# Mutating a nanobody against FliW

The target is flagellar assembly factor FliW from Austwickia chelonae.

Target sequence: MTATAERTSATVHMPAGMVGFPESTEFSLVEIESGVYEMLSSQDDELGFVVITPEPYFPDYDPIIDKATAERLEITDPSDAVVLLVVNIGSEEEAPVANLLAPIIVNKATHTATQVVLGDQEWPLRATIPLG

Starting nanobody, numbered sequentially along the chain: EVQLVESGGGLVQTGGSLRLSCTASGSISSFLHMGWYRQVPGTQYELVAGILYDGRTSYEDSVKGRFTISRDNAKNTLYLQMNSLKPEDTGMYYCAGTAKDGGGHSWGQGTQVTVSS

Computed backbone of the complex, before any changes:
Amino acid sequence: MTATAERTSATVHMPAGMVGFPESTEFSLVEIESGVYEMLSSQDDELGFVVITPEPYFPDYDPIIDKATAERLEITDPSDAVVLLVVNIGSEEEAPVANLLAPIIVNKATHTATQVVLGDQEWPLRATIPLG
Amino acid sequence: EVQLVESGGGLVQTGGSLRLSCTASGSISSFLHMGWYRQVPGTQYELVAGILYDGRTSYEDSVKGRFTISRDNAKNTLYLQMNSLKPEDTGMYYCAGTAKDGGGHSWGQGTQVTVSS
């Protein structure tokens, strides 16, 4: 009997979908390198994102998650959660940016996640990241 | 949308080499990340090798030192050089890319690699 060998990929369930893609509720999270992942829809072969954990790039990032979101995700302690930030490059010559305004909050144990728009906070929509 | 077409798969003996090519219908500079995935029998797909927009590469542990990913932006082509092939490398190999923006992703149809003992 094989002890459970942890894969580098995980399934993420997003009951409310992604902003702009409310019907895309099931994703695979595939590690590219430490702290950098592809987040690929299992329901739409043409939908995928690159996401990052904030700590290596934005050590001061401290999003405030409201009570309703924490309750939906069954998160009672910050250590129960992982934060993922969507990465975009708007043009061929621009550096990549991360969306700190709308993080994805993941419960580590259940793999249930939601994307939260932090409209009351002053986090940038396009924060430059040093990927290379 | 950018379409991806793989080629270069085939039957090869243990210890042999193959070079996979993935040709894009548009500019591969539109991708933040491109990679080669394989579906190994009895498992889900796995990322074998990847390359980021800035040229950084990554490899699954079992292929490090044997496989090399590279790209030629002028030819809109991604490559996977596969050396010292083992029967465990047998699988369907897919080229894929995640777009720089808008949540776009492209996935090829796959090319079969079969390594005989």

Every structure and binding outcome here comes from computation rather than experiment.

## CDR contacts around the target's strands

The first variant changes G to T at position 103, in the binder's CDR3. Its predicted binding strength is far lower than that of the starting design, which remains the baseline. G103 makes a backbone-to-backbone hydrogen bond with target G48, whereas the T variant cannot be placed reliably. Glycine may suit this close approach to a strand because it has no side chain to accommodate.

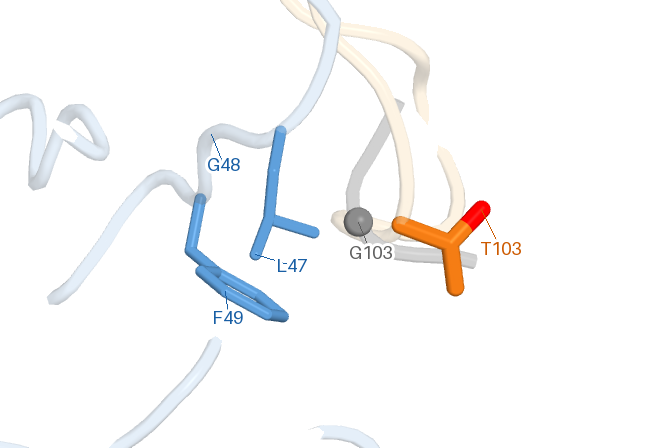
G to T at position 103, laid onto the earlier design's pose, with the old side chain gray, the new one orange, and target L47, G48 and F49 blue. Here and below, any dashes link polar atoms that lie close in one sampled model; only those that persist from model to model count as bonds in the text.

Together, H to R at position 33 in CDR1 and D to I at position 54 in CDR2 are expected to lower affinity sharply. Binder H33 rests against target I32 and E38 and hydrogen-bonds to the latter, while D54 only grazes target L131. With no dependable model of the variant, neither mutation can be singled out, and both are dropped.

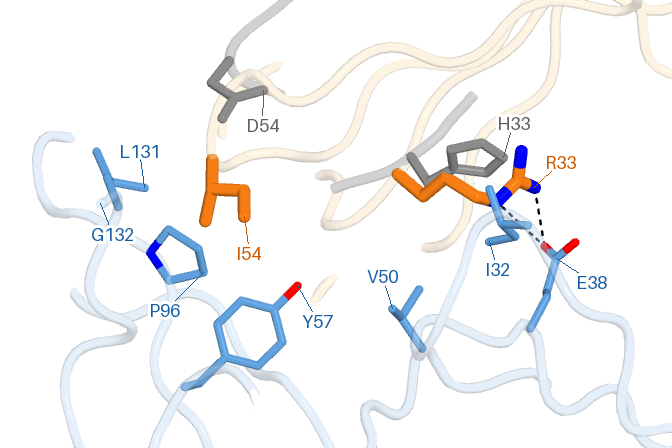
H to R at position 33 and D to I at position 54, with target I32, E38, V50 and L131.

Swapped into the baseline, T to I at position 98 in CDR3 impairs predicted binding. Binder T98 hydrogen-bonds to target E38 and lies against F49 and V50. The variant's placement is uncertain, but isoleucine lacks a hydroxyl, so losing that bond is a plausible cost. T98 stays.

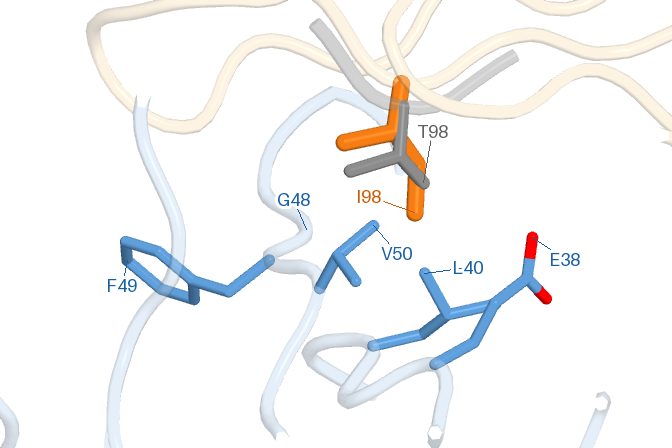
T to I at position 98, with target E38, F49 and V50.

## CDR2 and the patch around target V36

L to W at position 52, in CDR2, is predicted to give a better binder than the baseline. Leucine hardly reaches target E33, whereas tryptophan settles against target I32, V36, V50 and L131. The large indole ring probably covers hydrophobic surface that leucine leaves exposed.

Elsewhere, binder H33 loses its packing against target E38, and binder S58 its hydrogen bond to the backbone of target I32. The new packing appears to outweigh these losses, and W52 joins the baseline.

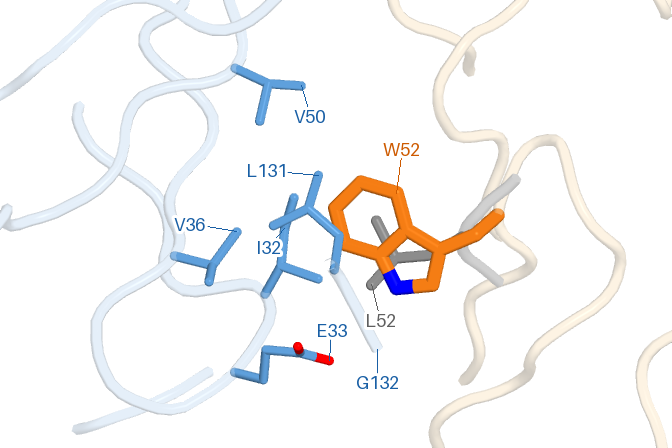
L to W at position 52, with target I32, E33, V36, V50 and L131.

## CDR3 along the strand at target G48

With G to F at position 103, modelled binding strength falls far below the baseline. The backbone bond to target G48 cannot be confirmed, because no convincing complex emerges. As with threonine, a side chain may disturb the pairing of the backbones, and glycine is kept.

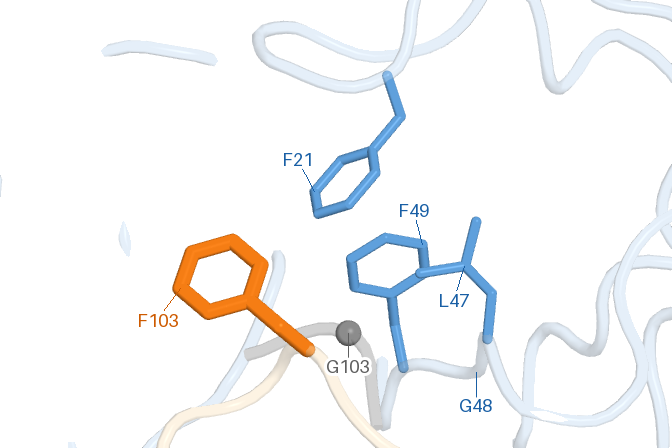
G to F at position 103, with target F21, L47, G48 and F49.

T to G at position 98 is expected to lower affinity greatly, and is discarded. The variant has no reliable structure, but glycine offers neither the hydroxyl that bonds to target E38 nor a side chain to meet F49 and V50. Alongside the isoleucine result, this suggests that the site favors threonine's compact mix of polar and nonpolar groups.

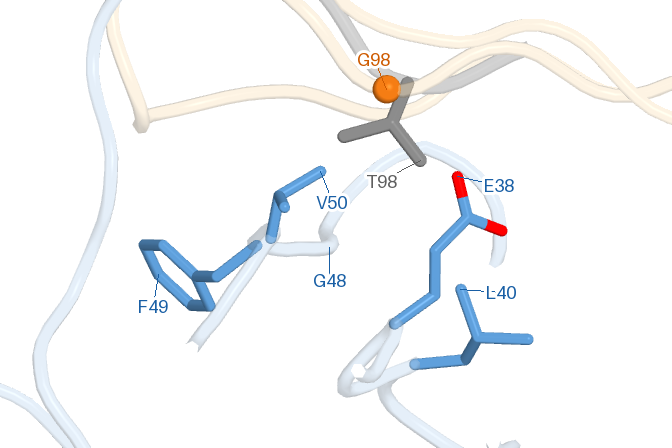
T to G at position 98, with target E38, F49 and V50.

## CDR packing from target L40 to P96

Introducing Y to G at position 53, in CDR2, severely impairs computed binding. Binder Y53 lies against target I89 and P96, and without its ring the nanobody finds no well-defined position. Aromatic rings pack well on proline and aliphatic side chains, so that lost surface probably matters. Y53 is retained.

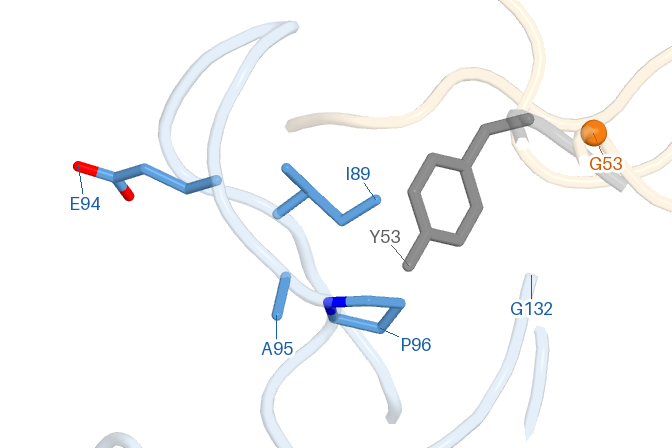
Y to G at position 53, with target I89, E94, A95 and P96.

Combining W to F at position 52 with H to F at position 105 gives a much poorer predicted binder, and neither is kept. In the baseline, W52 covers the target patch around V36. H105, in CDR3, touches target L40, L47 and G48 and shares a backbone hydrogen bond with E46. Phenylalanine shrinks the first ring and removes the nitrogens of both, but this variant, whose structure is uncertain, cannot separate the effects.

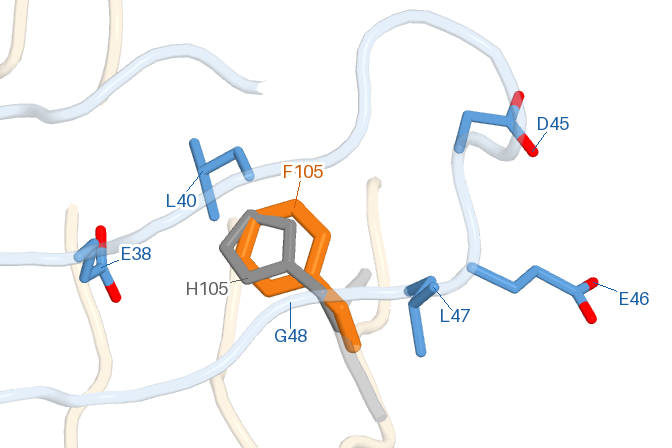
H to F at position 105, with target E38, L40, E46, L47 and G48.

For G to S at position 103, predicted binding strength is lower than for the baseline. Serine preserves the backbone bond to target G48 and adds packing against F21 and F49, so the contacts do not explain the decline. The loop may prefer a conformation that comes most easily to glycine, which stays.

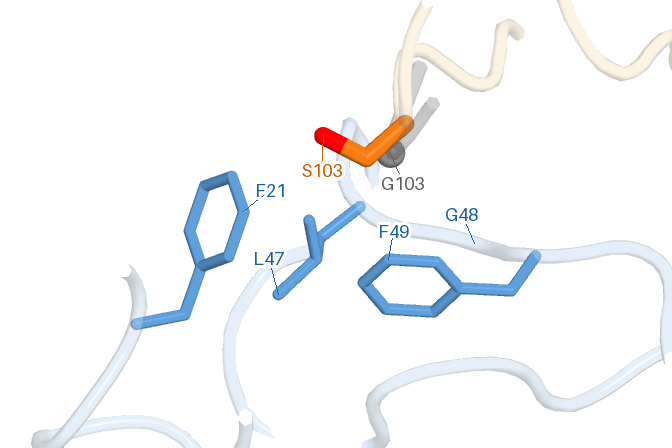
G to S at position 103, with target F21, G48 and F49.

L to W at position 32 in CDR1, paired with Y to D at position 53, is expected to reduce affinity steeply. Binder L32 contacts target V50 and I89, and Y53 contacts target I89 and P96, but the variant yields no trustworthy complex. Tryptophan could crowd the site, or aspartate could put a charge against nonpolar surface. Neither is carried forward.

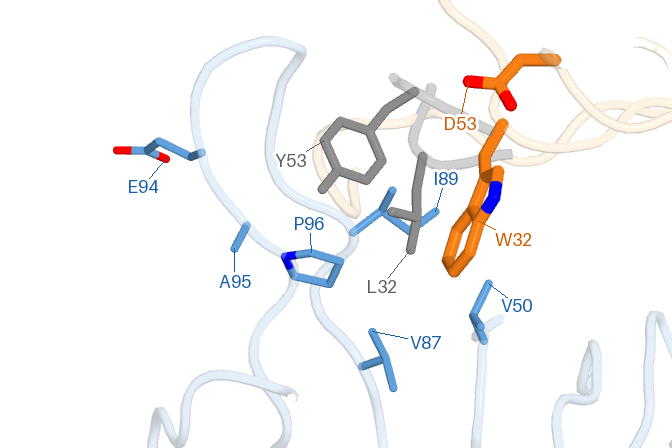
L to W at position 32 and Y to D at position 53, with target V50, V87, I89 and P96.

Placed in the baseline, Y to R at position 53 greatly weakens modelled binding and is rejected. No clear arrangement replaces tyrosine's packing against target I89 and P96. Since both glycine and arginine fare badly, the site seems to favor a ring over either no side chain or a long, charged one.

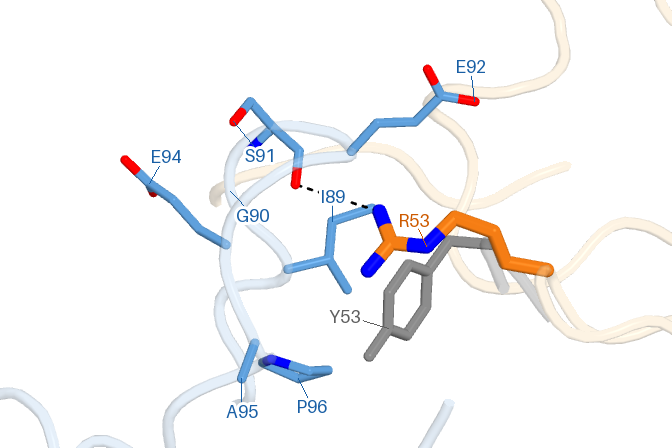
Y to R at position 53, with target I89, E92, E94 and P96.

## Contacts at target I32

H to L at position 33 with S to E at position 58 in CDR2 is predicted to make a far poorer binder, so the baseline stands. Binder H33 leans on target I32, which S58 only brushes. Leucine may fit less well than the flat imidazole, or glutamate may be repelled by the acidic target residues flanking I32. Without a reliable structure or single mutations, the cause remains open.

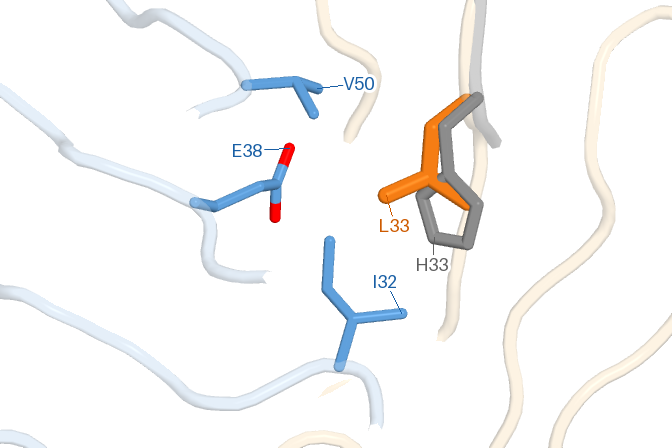
H to L at position 33, with target I32, E38 and V50.

## CDR3 and the edge of CDR2

With G to D at position 102, in CDR3, computed binding strength is far below the baseline. Glycine scarcely meets target F49 and N88, while aspartate gains a hydrogen bond to N88. The contacts leave the loss unexplained, although desolvating a charge or restricting the loop could cost more than the bond returns. G102 stays.

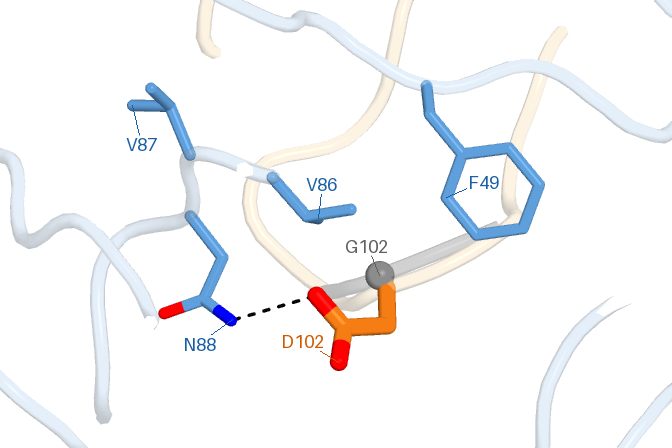
G to D at position 102, with target F49, V86, V87 and N88.

On its own, H to F at position 105 is expected to lower affinity drastically, and is set aside. Histidine's contacts with target L40 and E46 through G48 give way to an uncertain placement. With acidic target residues nearby, a purely nonpolar ring may be a poor match. This mutation could account for the earlier paired loss, so the effect of F52 remains unknown.

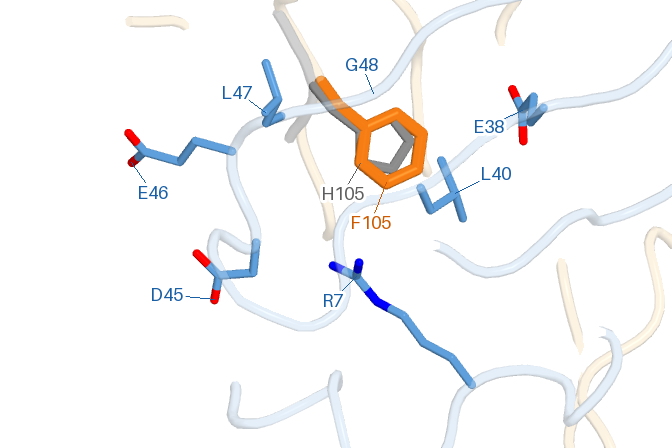
H to F at position 105, with target E38, L40, D45, E46 and G48.

Swapping G to Y at position 103 impairs predicted binding. Tyrosine keeps the backbone bond to target G48 and reaches F21, L47, F49 and V86. Binder Y45 and W107 gain packing against target R7, while binder H105 gains a hydrogen bond to target E38 and loses contact with target L47. These mostly richer contacts do not explain the result. Glycine is retained, having outperformed every replacement tried here.

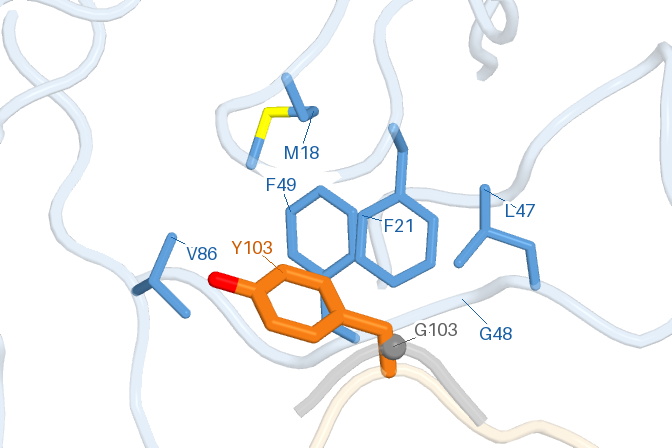
G to Y at position 103, with target F21, L47, G48, F49 and V86.

D to N at position 54 together with H to R at position 105 is predicted to give a better binder than the baseline. D54 has no persistent target contact, whereas N54 touches target G132 and hydrogen-bonds to its backbone. R105 keeps histidine's contacts, adds packing against target E46 and forms a salt bridge with E38. Binder Y37 also gains packing against target E38.

Removing a negative charge and adding a positive one plausibly both suit this acidic target, but neither mutation is tested alone. Both enter the baseline.

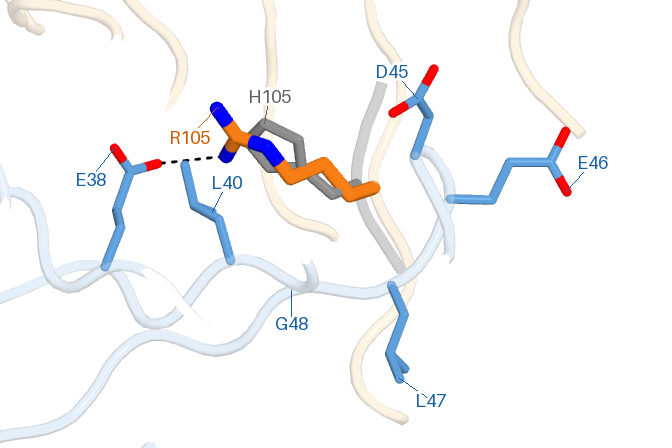
H to R at position 105, with target E38, L40, E46, L47 and G48.

## The whole interface

The best design carries L to W at position 52, D to N at position 54 and H to R at position 105. It is predicted to bind far better than the starting nanobody, with moderate confidence in the modelled interface.

Final sequence: EVQLVESGGGLVQTGGSLRLSCTASGSISSFLHMGWYRQVPGTQYELVAGIWYNGRTSYEDSVKGRFTISRDNAKNTLYLQMNSLKPEDTGMYYCAGTAKDGGGRSWGQGTQVTVSS

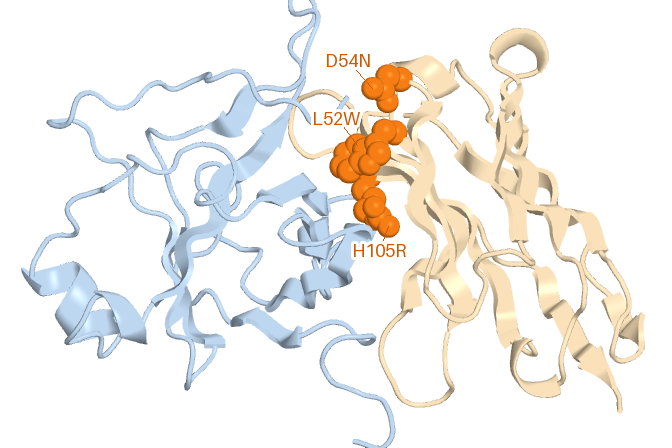
The final complex, with the target pale blue, the binder pale orange and the side chains that differ from the start as orange spheres.

The predictions favor aromatic side chains in CDR2: W52 on the target patch of I32, V36, V50 and L131, and Y53 against target I89 and P96. Binder L32 and H33 add neighboring packing.

They also favor polar or positive partners for the target's acids. Binder T98 and Y37 hydrogen-bond to target E38, R105 forms a salt bridge with it, and binder R56 pairs with target E33. Neutral N54, favored in combination with R105, reaches target G132.

CDR3 attaches through its backbone, with K100, G103 and R105 bonding to target I89, G48 and E46 respectively. The models favor keeping glycine at 102 and 103, even where a replacement adds contacts. They disfavor phenylalanine at 105, isoleucine or glycine at 98, and removing the ring at 53.